# Shaping a minibinder against a bacterial ornithine acetyltransferase

How can a small helical protein grip a surface built from strands, loops and the side of a helix? This site on the bacterial bifunctional ornithine acetyltransferase/N-acetylglutamate synthase mixes nonpolar side chains with charged groups and exposed backbone. Covering nonpolar surface generally helps association, but polar groups that lose their water need new partners.

Target sequence: GATKLISVNVSGAKSISDARKIGKTIVSSNLVKSAIFGEDANFGRIITAIGYSGCEIDPKCTYVQLNQIPVVDKGMAVLFDEQAMSNTLTHEHVTIDVQLGLGNAAATAYGCDLSYDYVRINGSYRT

Starting binder, 66 residues: DENERKFIRLLIYLLNRVSDEISNDPKEKKELIEKIKNGGMMGAYDYLKDRYKDDPDFKELKKLLQ

All structures and binding effects described here were predicted by computation, and none was measured. Each variant was made from the running best and compared with it, and mutations always refer to the binder.

## 1. Leu10Ile + Met41Lys

Binder Leu10, in helix 1, had no steady target contact, while Met41, in helix 3, rested against target Thr3 and Leu5. The variant was superior by the score and became the running best.

Lys41 still touched target Leu5 and added a hydrogen bond to the Thr3 backbone, whereas Ile10 found no partner. Lysine's long stem and polar tip may suit this spot, but the binder also shifted on the target, and neither mutation was tested alone here.

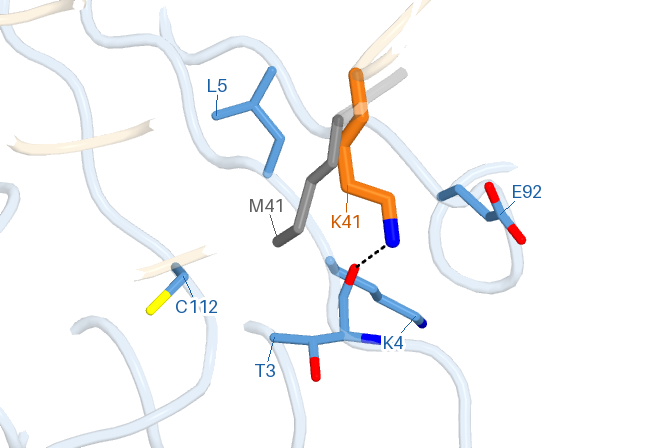
Met41Lys is shown with the old side chain in gray, the new one in orange, and target Thr3, Lys4, Leu5, Glu92 and Cys112 in blue. Here and below, any dashes link polar atoms that lie close in one sampled model; the text follows the consensus of the predictions, so the two can differ.

## 2. Ile8His

Ile8, in binder helix 1, lay against target Thr3 and Cys112. Histidine was predicted to be damaging and was discarded.

His8 reached target Thr3 but no longer Cys112. Its polar ring was probably a poorer match for this patch than a hydrocarbon side chain.

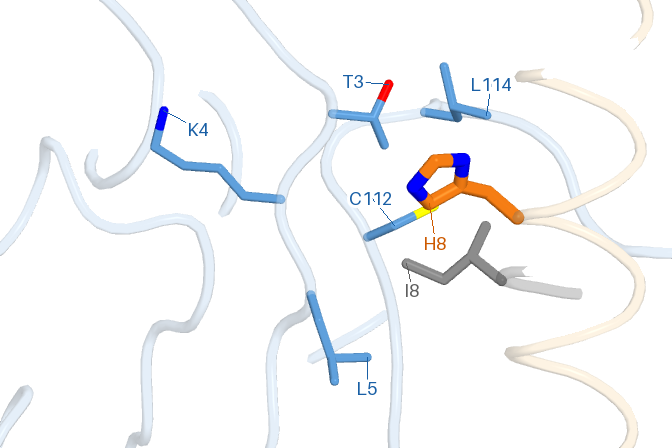
Ile8His is shown near target Thr3, Leu5 and Cys112.

## 3. Lys41Gln

Binder Lys41 hydrogen-bonded to the backbone of target Thr3 and touched Leu5. Glutamine left the score essentially unchanged, so lysine stayed.

Gln41 kept the hydrogen bond but lost target Leu5, and several helix 1 contacts rearranged. A positive charge at position 41 apparently was not essential at this stage.

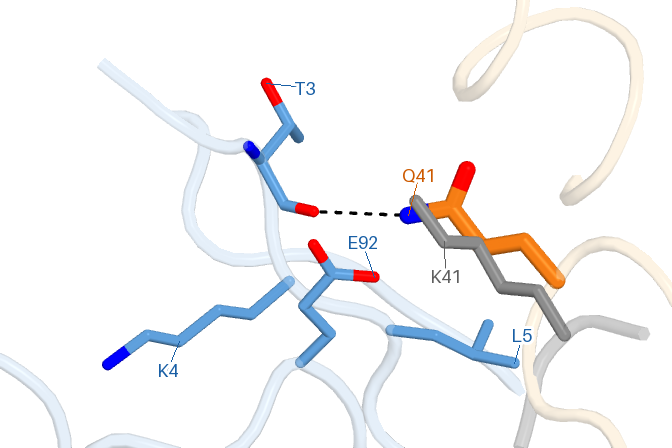
Lys41Gln appears beside target Thr3, Lys4, Leu5 and Glu92.

## 4. Ile8Leu

Binder Ile8, still touching target Thr3 and Cys112, was exchanged for its isomer. The mutation was predicted to be tolerated, and the running best stood.

Leu8 kept both partners. Elsewhere, helix 1 gained some packing and lost hydrogen bonds to target Arg20. Moving the branch point of the side chain seemed to matter little overall.

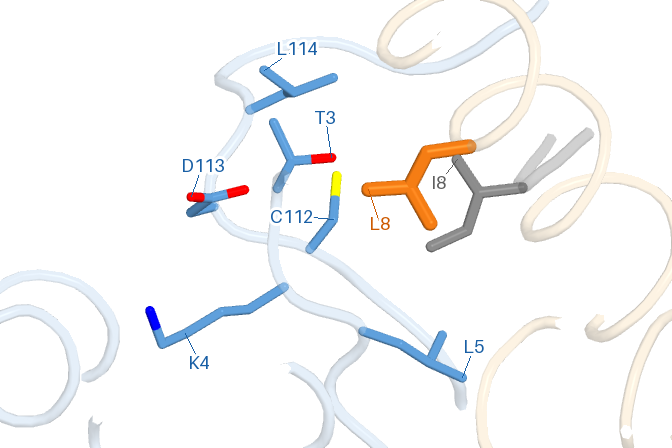
Ile8Leu is drawn with target Thr3, Leu5, Cys112 and Leu114.

## 5. Ile8Tyr + Ile12Val

These binder residues sat one helical turn apart, Ile8 against target Thr3 and Cys112, and Ile12 against target Tyr110 and Gly111. The pair was predicted to be advantageous, and both mutations were carried forward.

Tyr8 spread across target Thr3, Lys4, Leu5 and Cys112, while Val12 kept its predecessor's partners and added Cys112. Binder Arg9 reached target Leu114 and binder Leu15 reached target Leu5, although hydrogen bonds to target Arg20 and Thr3 were lost. A larger residue beside a smaller one may have seated the helix better, but the credit belongs to the pair.

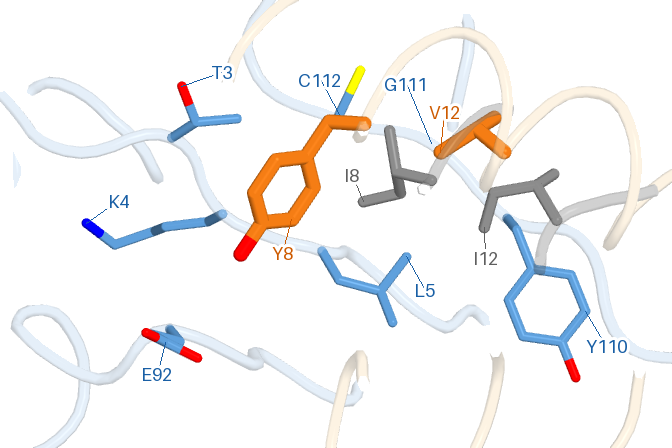
Ile8Tyr + Ile12Val is shown against target Thr3, Lys4, Leu5, Tyr110, Gly111 and Cys112.

## 6. Tyr8Met

The binder's new Tyr8 covered target Thr3, Lys4, Leu5 and Cys112. Methionine came out about level by the score and was not adopted.

Met8 touched only target Thr3 and Leu5. A flexible nonpolar chain could evidently stand in for the ring, so a wider footprint did not by itself mean a better design.

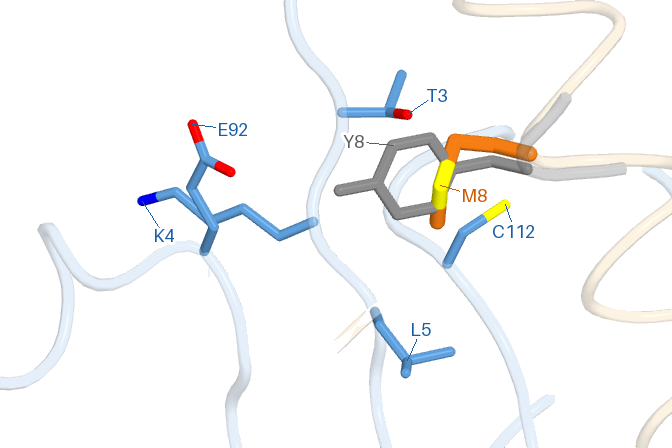
Tyr8Met appears with target Thr3, Lys4, Leu5 and Cys112.

## 7. Tyr8Val + Arg9Leu

Binder Tyr8 occupied the same patch, and its neighbor Arg9 leaned on target Leu114 and Tyr118. Replacing both was predicted to be tolerated, without displacing the running best.

Val8 retained only target Thr3 and Cys112, while Leu9 kept arginine's partners and added target Val119. Binder Glu4 and Lys41 gained hydrogen bonds to the target Thr3 backbone. Gains and losses may have cancelled.

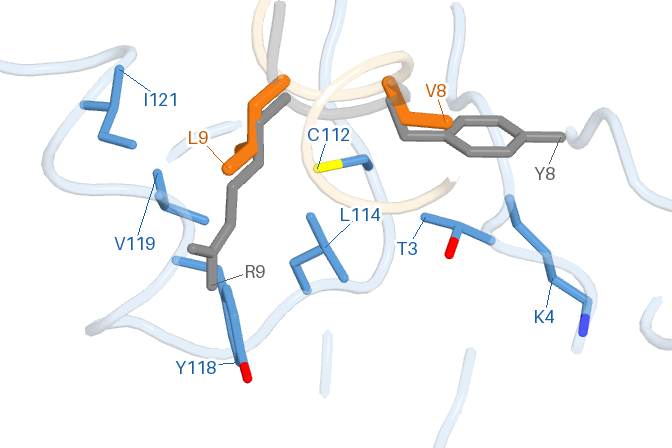
Tyr8Val + Arg9Leu is drawn with target Thr3, Cys112, Leu114, Tyr118 and Val119.

## 8. Arg9Gln + Asn16Asp

Binder Arg9 touched target Leu114 and Tyr118. Farther along helix 1, Asn16 lay against target Tyr110 and hydrogen-bonded to its backbone. This variant was far inferior by the score and was dropped.

Gln9 kept both partners, but Asp16 left target Tyr110 for a salt bridge with Lys24. Binder Ser19 also lost its hydrogen bond to the target Thr108 backbone. Unlike asparagine, a charged aspartate side chain cannot donate a hydrogen bond, which plausibly loosened the hold on the strand. A contribution from Gln9 could not be excluded.

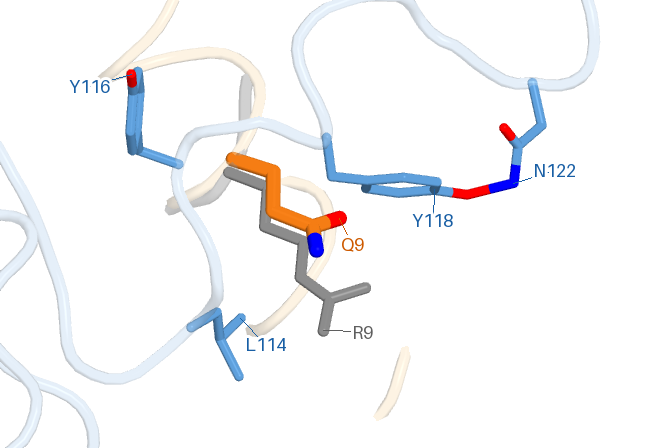
Arg9Gln is shown among target Leu114, Tyr116, Tyr118 and Asn122.

## 9. Tyr13Leu + Ile36Tyr

Binder Tyr13 had no consistent partner, while Ile36, in helix 2, sat against target His93 and Tyr110. The combination was predicted to be damaging and was not kept.

The binder adopted a different pose, in which Tyr36 hydrogen-bonded to the backbone of target Thr3, Leu5 and Glu92. The ring may have been too bulky for the original position, and the new bonds apparently did not compensate. The role of Leu13 remained unresolved.

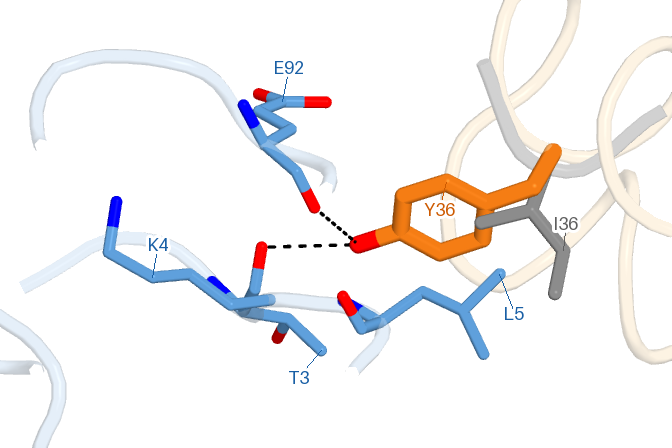
Ile36Tyr is shown near target Thr3, Lys4, Leu5 and Glu92, with the old binder laid onto the new pose.

## 10. Lys27Glu

Lys27, in binder helix 2, made no lasting contact with the target. Reversing its charge was neutral by the score, and lysine was retained.

Glu27 also stayed clear of the target, which probably explains the indifference.

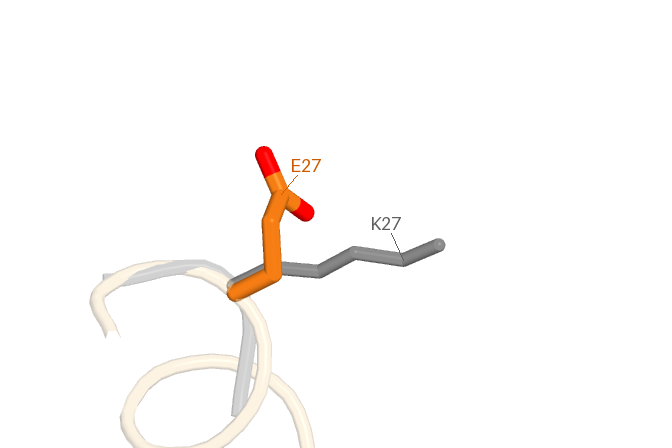
Lys27Glu is shown with no target residue close enough to be drawn.

## 11. Ile36Val

Binder Ile36, in contact with target His93 and Tyr110, was shortened by one carbon. The result was superior by the score and became the running best.

Val36 kept both partners, and binder Ser19 stopped touching target Tyr110. The smaller side chain may have fitted more comfortably, but the contacts did not explain the gain.

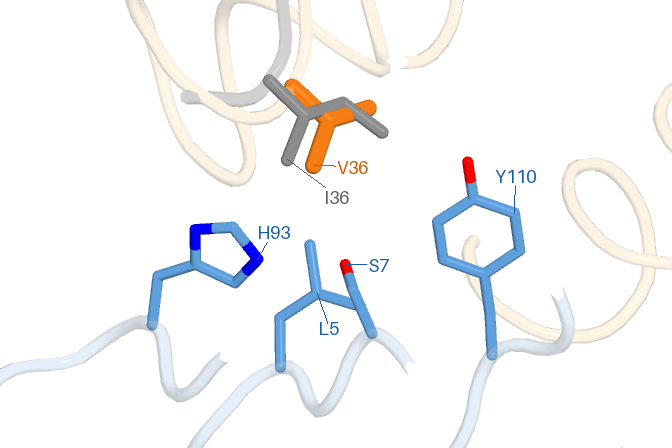
Ile36Val appears beside target Leu5, Ser7, His93 and Tyr110.

## 12. Ile10Leu

By now binder Ile10 touched target Tyr118. Restoring the original leucine was predicted to be tolerated, though isoleucine remained in the running best.

Leu10 met the same target ring, while binder Arg9 lost contact with it. The tie hinted that Met41Lys had mattered more in variant 1, although the surrounding sequence had since changed.

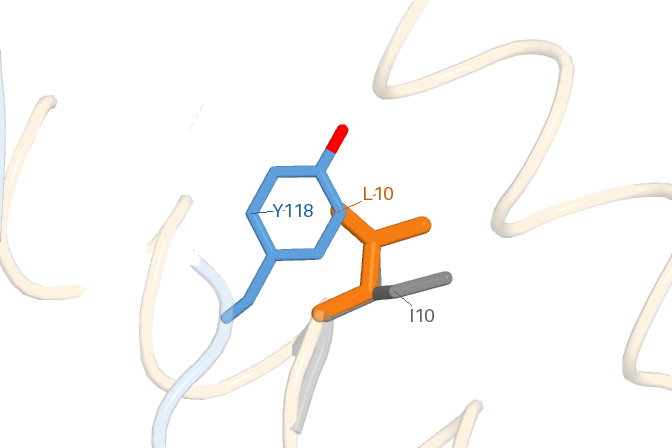
Ile10Leu is drawn next to target Tyr118.

## 13. Lys29Ile + Val36Lys

In binder helix 2, Lys29 hydrogen-bonded to the backbone of target Ala106, and Val36 touched target His93 and Tyr110. The variant was predicted to be severely damaging and was rejected.

Ile29 lost the hydrogen bond and only grazed target Thr108, while Lys36 kept target Tyr110 but lost His93. Removing a donor, placing a charge in a nonpolar contact, or both could account for the decline.

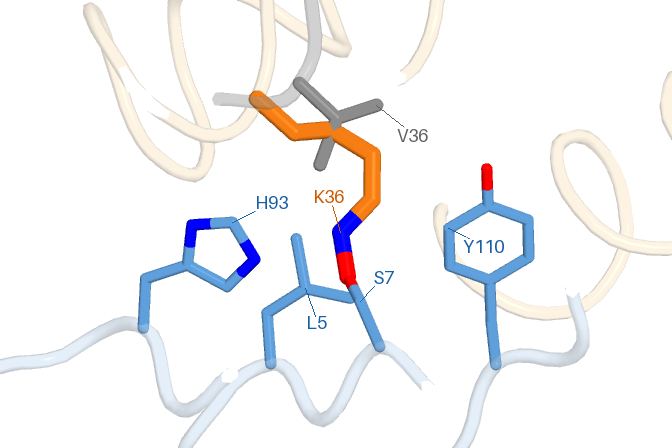
Val36Lys is shown with target Leu5, Ser7, His93 and Tyr110.

## 14. Tyr8Phe + Asn16Asp

Binder Tyr8 spanned target Thr3, Lys4, Leu5 and Cys112, and binder Asn16 held the backbone of target Tyr110. Changing both gave a design inferior by the score, which was set aside.

Phe8 lost only target Lys4. Asp16 formed salt bridges with target Arg20 and Lys24, while the hydrogen bonds to target Tyr110 and Thr108 vanished, as in variant 8. Asn16Asp was never tested alone, but the repetition suggested that salt bridges were a poor exchange for those backbone bonds.

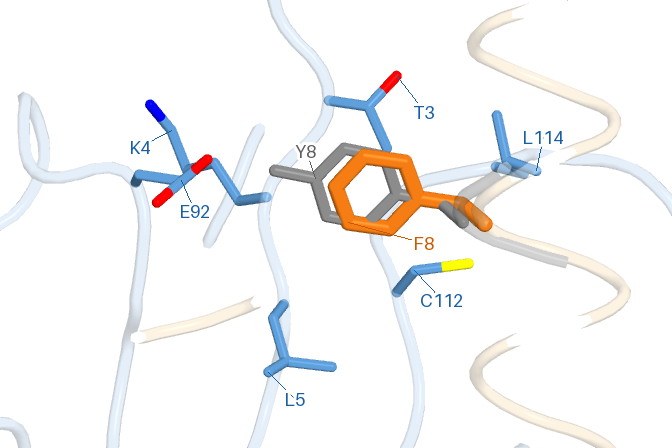
Tyr8Phe appears against target Thr3, Lys4, Leu5 and Cys112.

## 15. Arg9Lys

Binder Arg9 lay along target Leu114 and Tyr118. Lysine made no appreciable difference to the score, so arginine stayed.

Lys9 kept target Leu114 and traded Tyr118 for Tyr116, hydrogen-bonding to its backbone. This target loop seemed to accommodate a long side chain in more than one way.

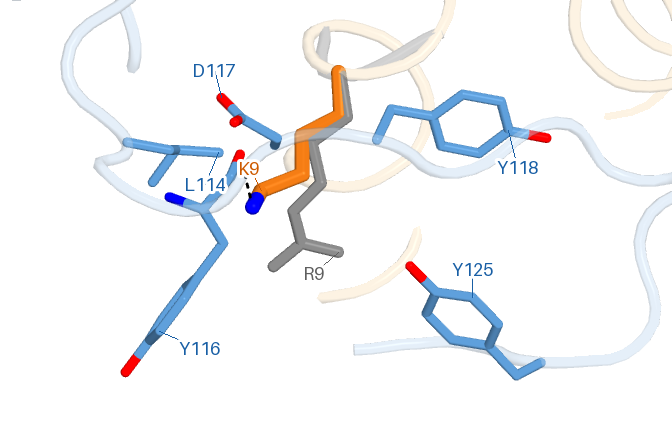
Arg9Lys is drawn among target Leu114, Tyr116 and Tyr118.

## 16. Tyr8Asn + Arg9Asp

Together, binder Tyr8 and Arg9 covered target Thr3, Lys4, Leu5, Cys112, Leu114 and Tyr118. The two short polar replacements were predicted to be damaging and were not retained.

Asn8 touched only target Cys112, and Asp9 moved to target Tyr116, bonding to its backbone. Binder Val12 also lost target Tyr110 and Cys112. Thinner nonpolar packing along helix 1 was the likely cost, though it could not be assigned to either mutation.

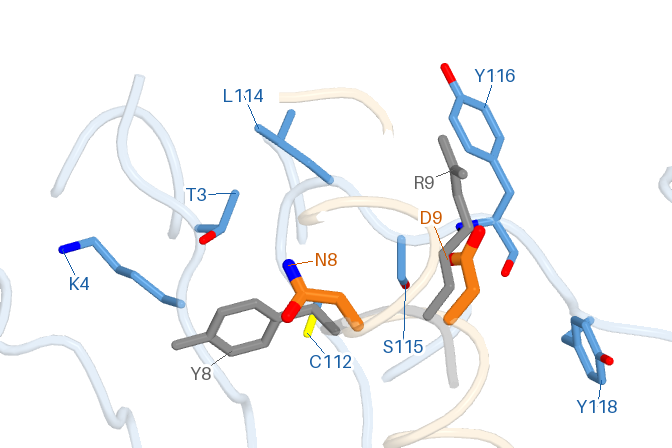
Tyr8Asn + Arg9Asp is shown with target Thr3, Cys112, Leu114, Tyr116 and Tyr118.

## What this target wants from a binder

The overall best was variant 11, carrying Ile8Tyr + Leu10Ile + Ile12Val + Ile36Val + Met41Lys. It was far superior to the start by the score, and its interface was predicted with confidence.

Final binder: DENERKFYRILVYLLNRVSDEISNDPKEKKELIEKVKNGGKMGAYDYLKDRYKDDPDFKELKKLLQ

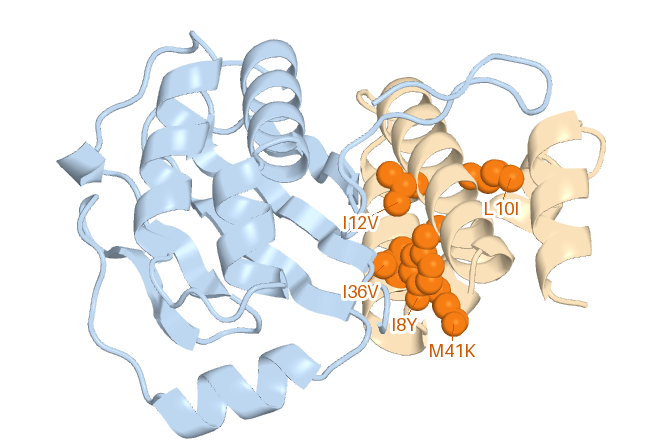
The final complex is shown with the target in pale blue, the binder in pale orange, and side chains that differ from the start as orange spheres.

The predictions favored nonpolar side chains around target Tyr110, supplied by binder Val12, Leu15, Leu32 and Val36. At position 36, valine did better than isoleucine. Position 8 suited tyrosine or methionine, and aliphatic residues also served there. Position 9 accepted arginine, lysine or, in a paired change, leucine against target Leu114. Positions 10, 27 and 41 each tolerated the single substitution tried.

The favored designs also hydrogen-bonded to the target backbone, with binder Asn16, Ser19 and Lys29 reaching target Tyr110, Thr108 and Ala106, respectively. A neutral amide at position 16 looked especially worth keeping. Salt bridges from binder Asp20 to target Arg20 and Lys24, and from binder Lys41 to target Glu92, completed the final interface.

The predictions disfavored histidine at binder position 8. On the weaker evidence of paired mutations, they also argued against aspartate at 16, short polar residues at both 8 and 9, tyrosine or lysine at 36, and removing the donor at 29.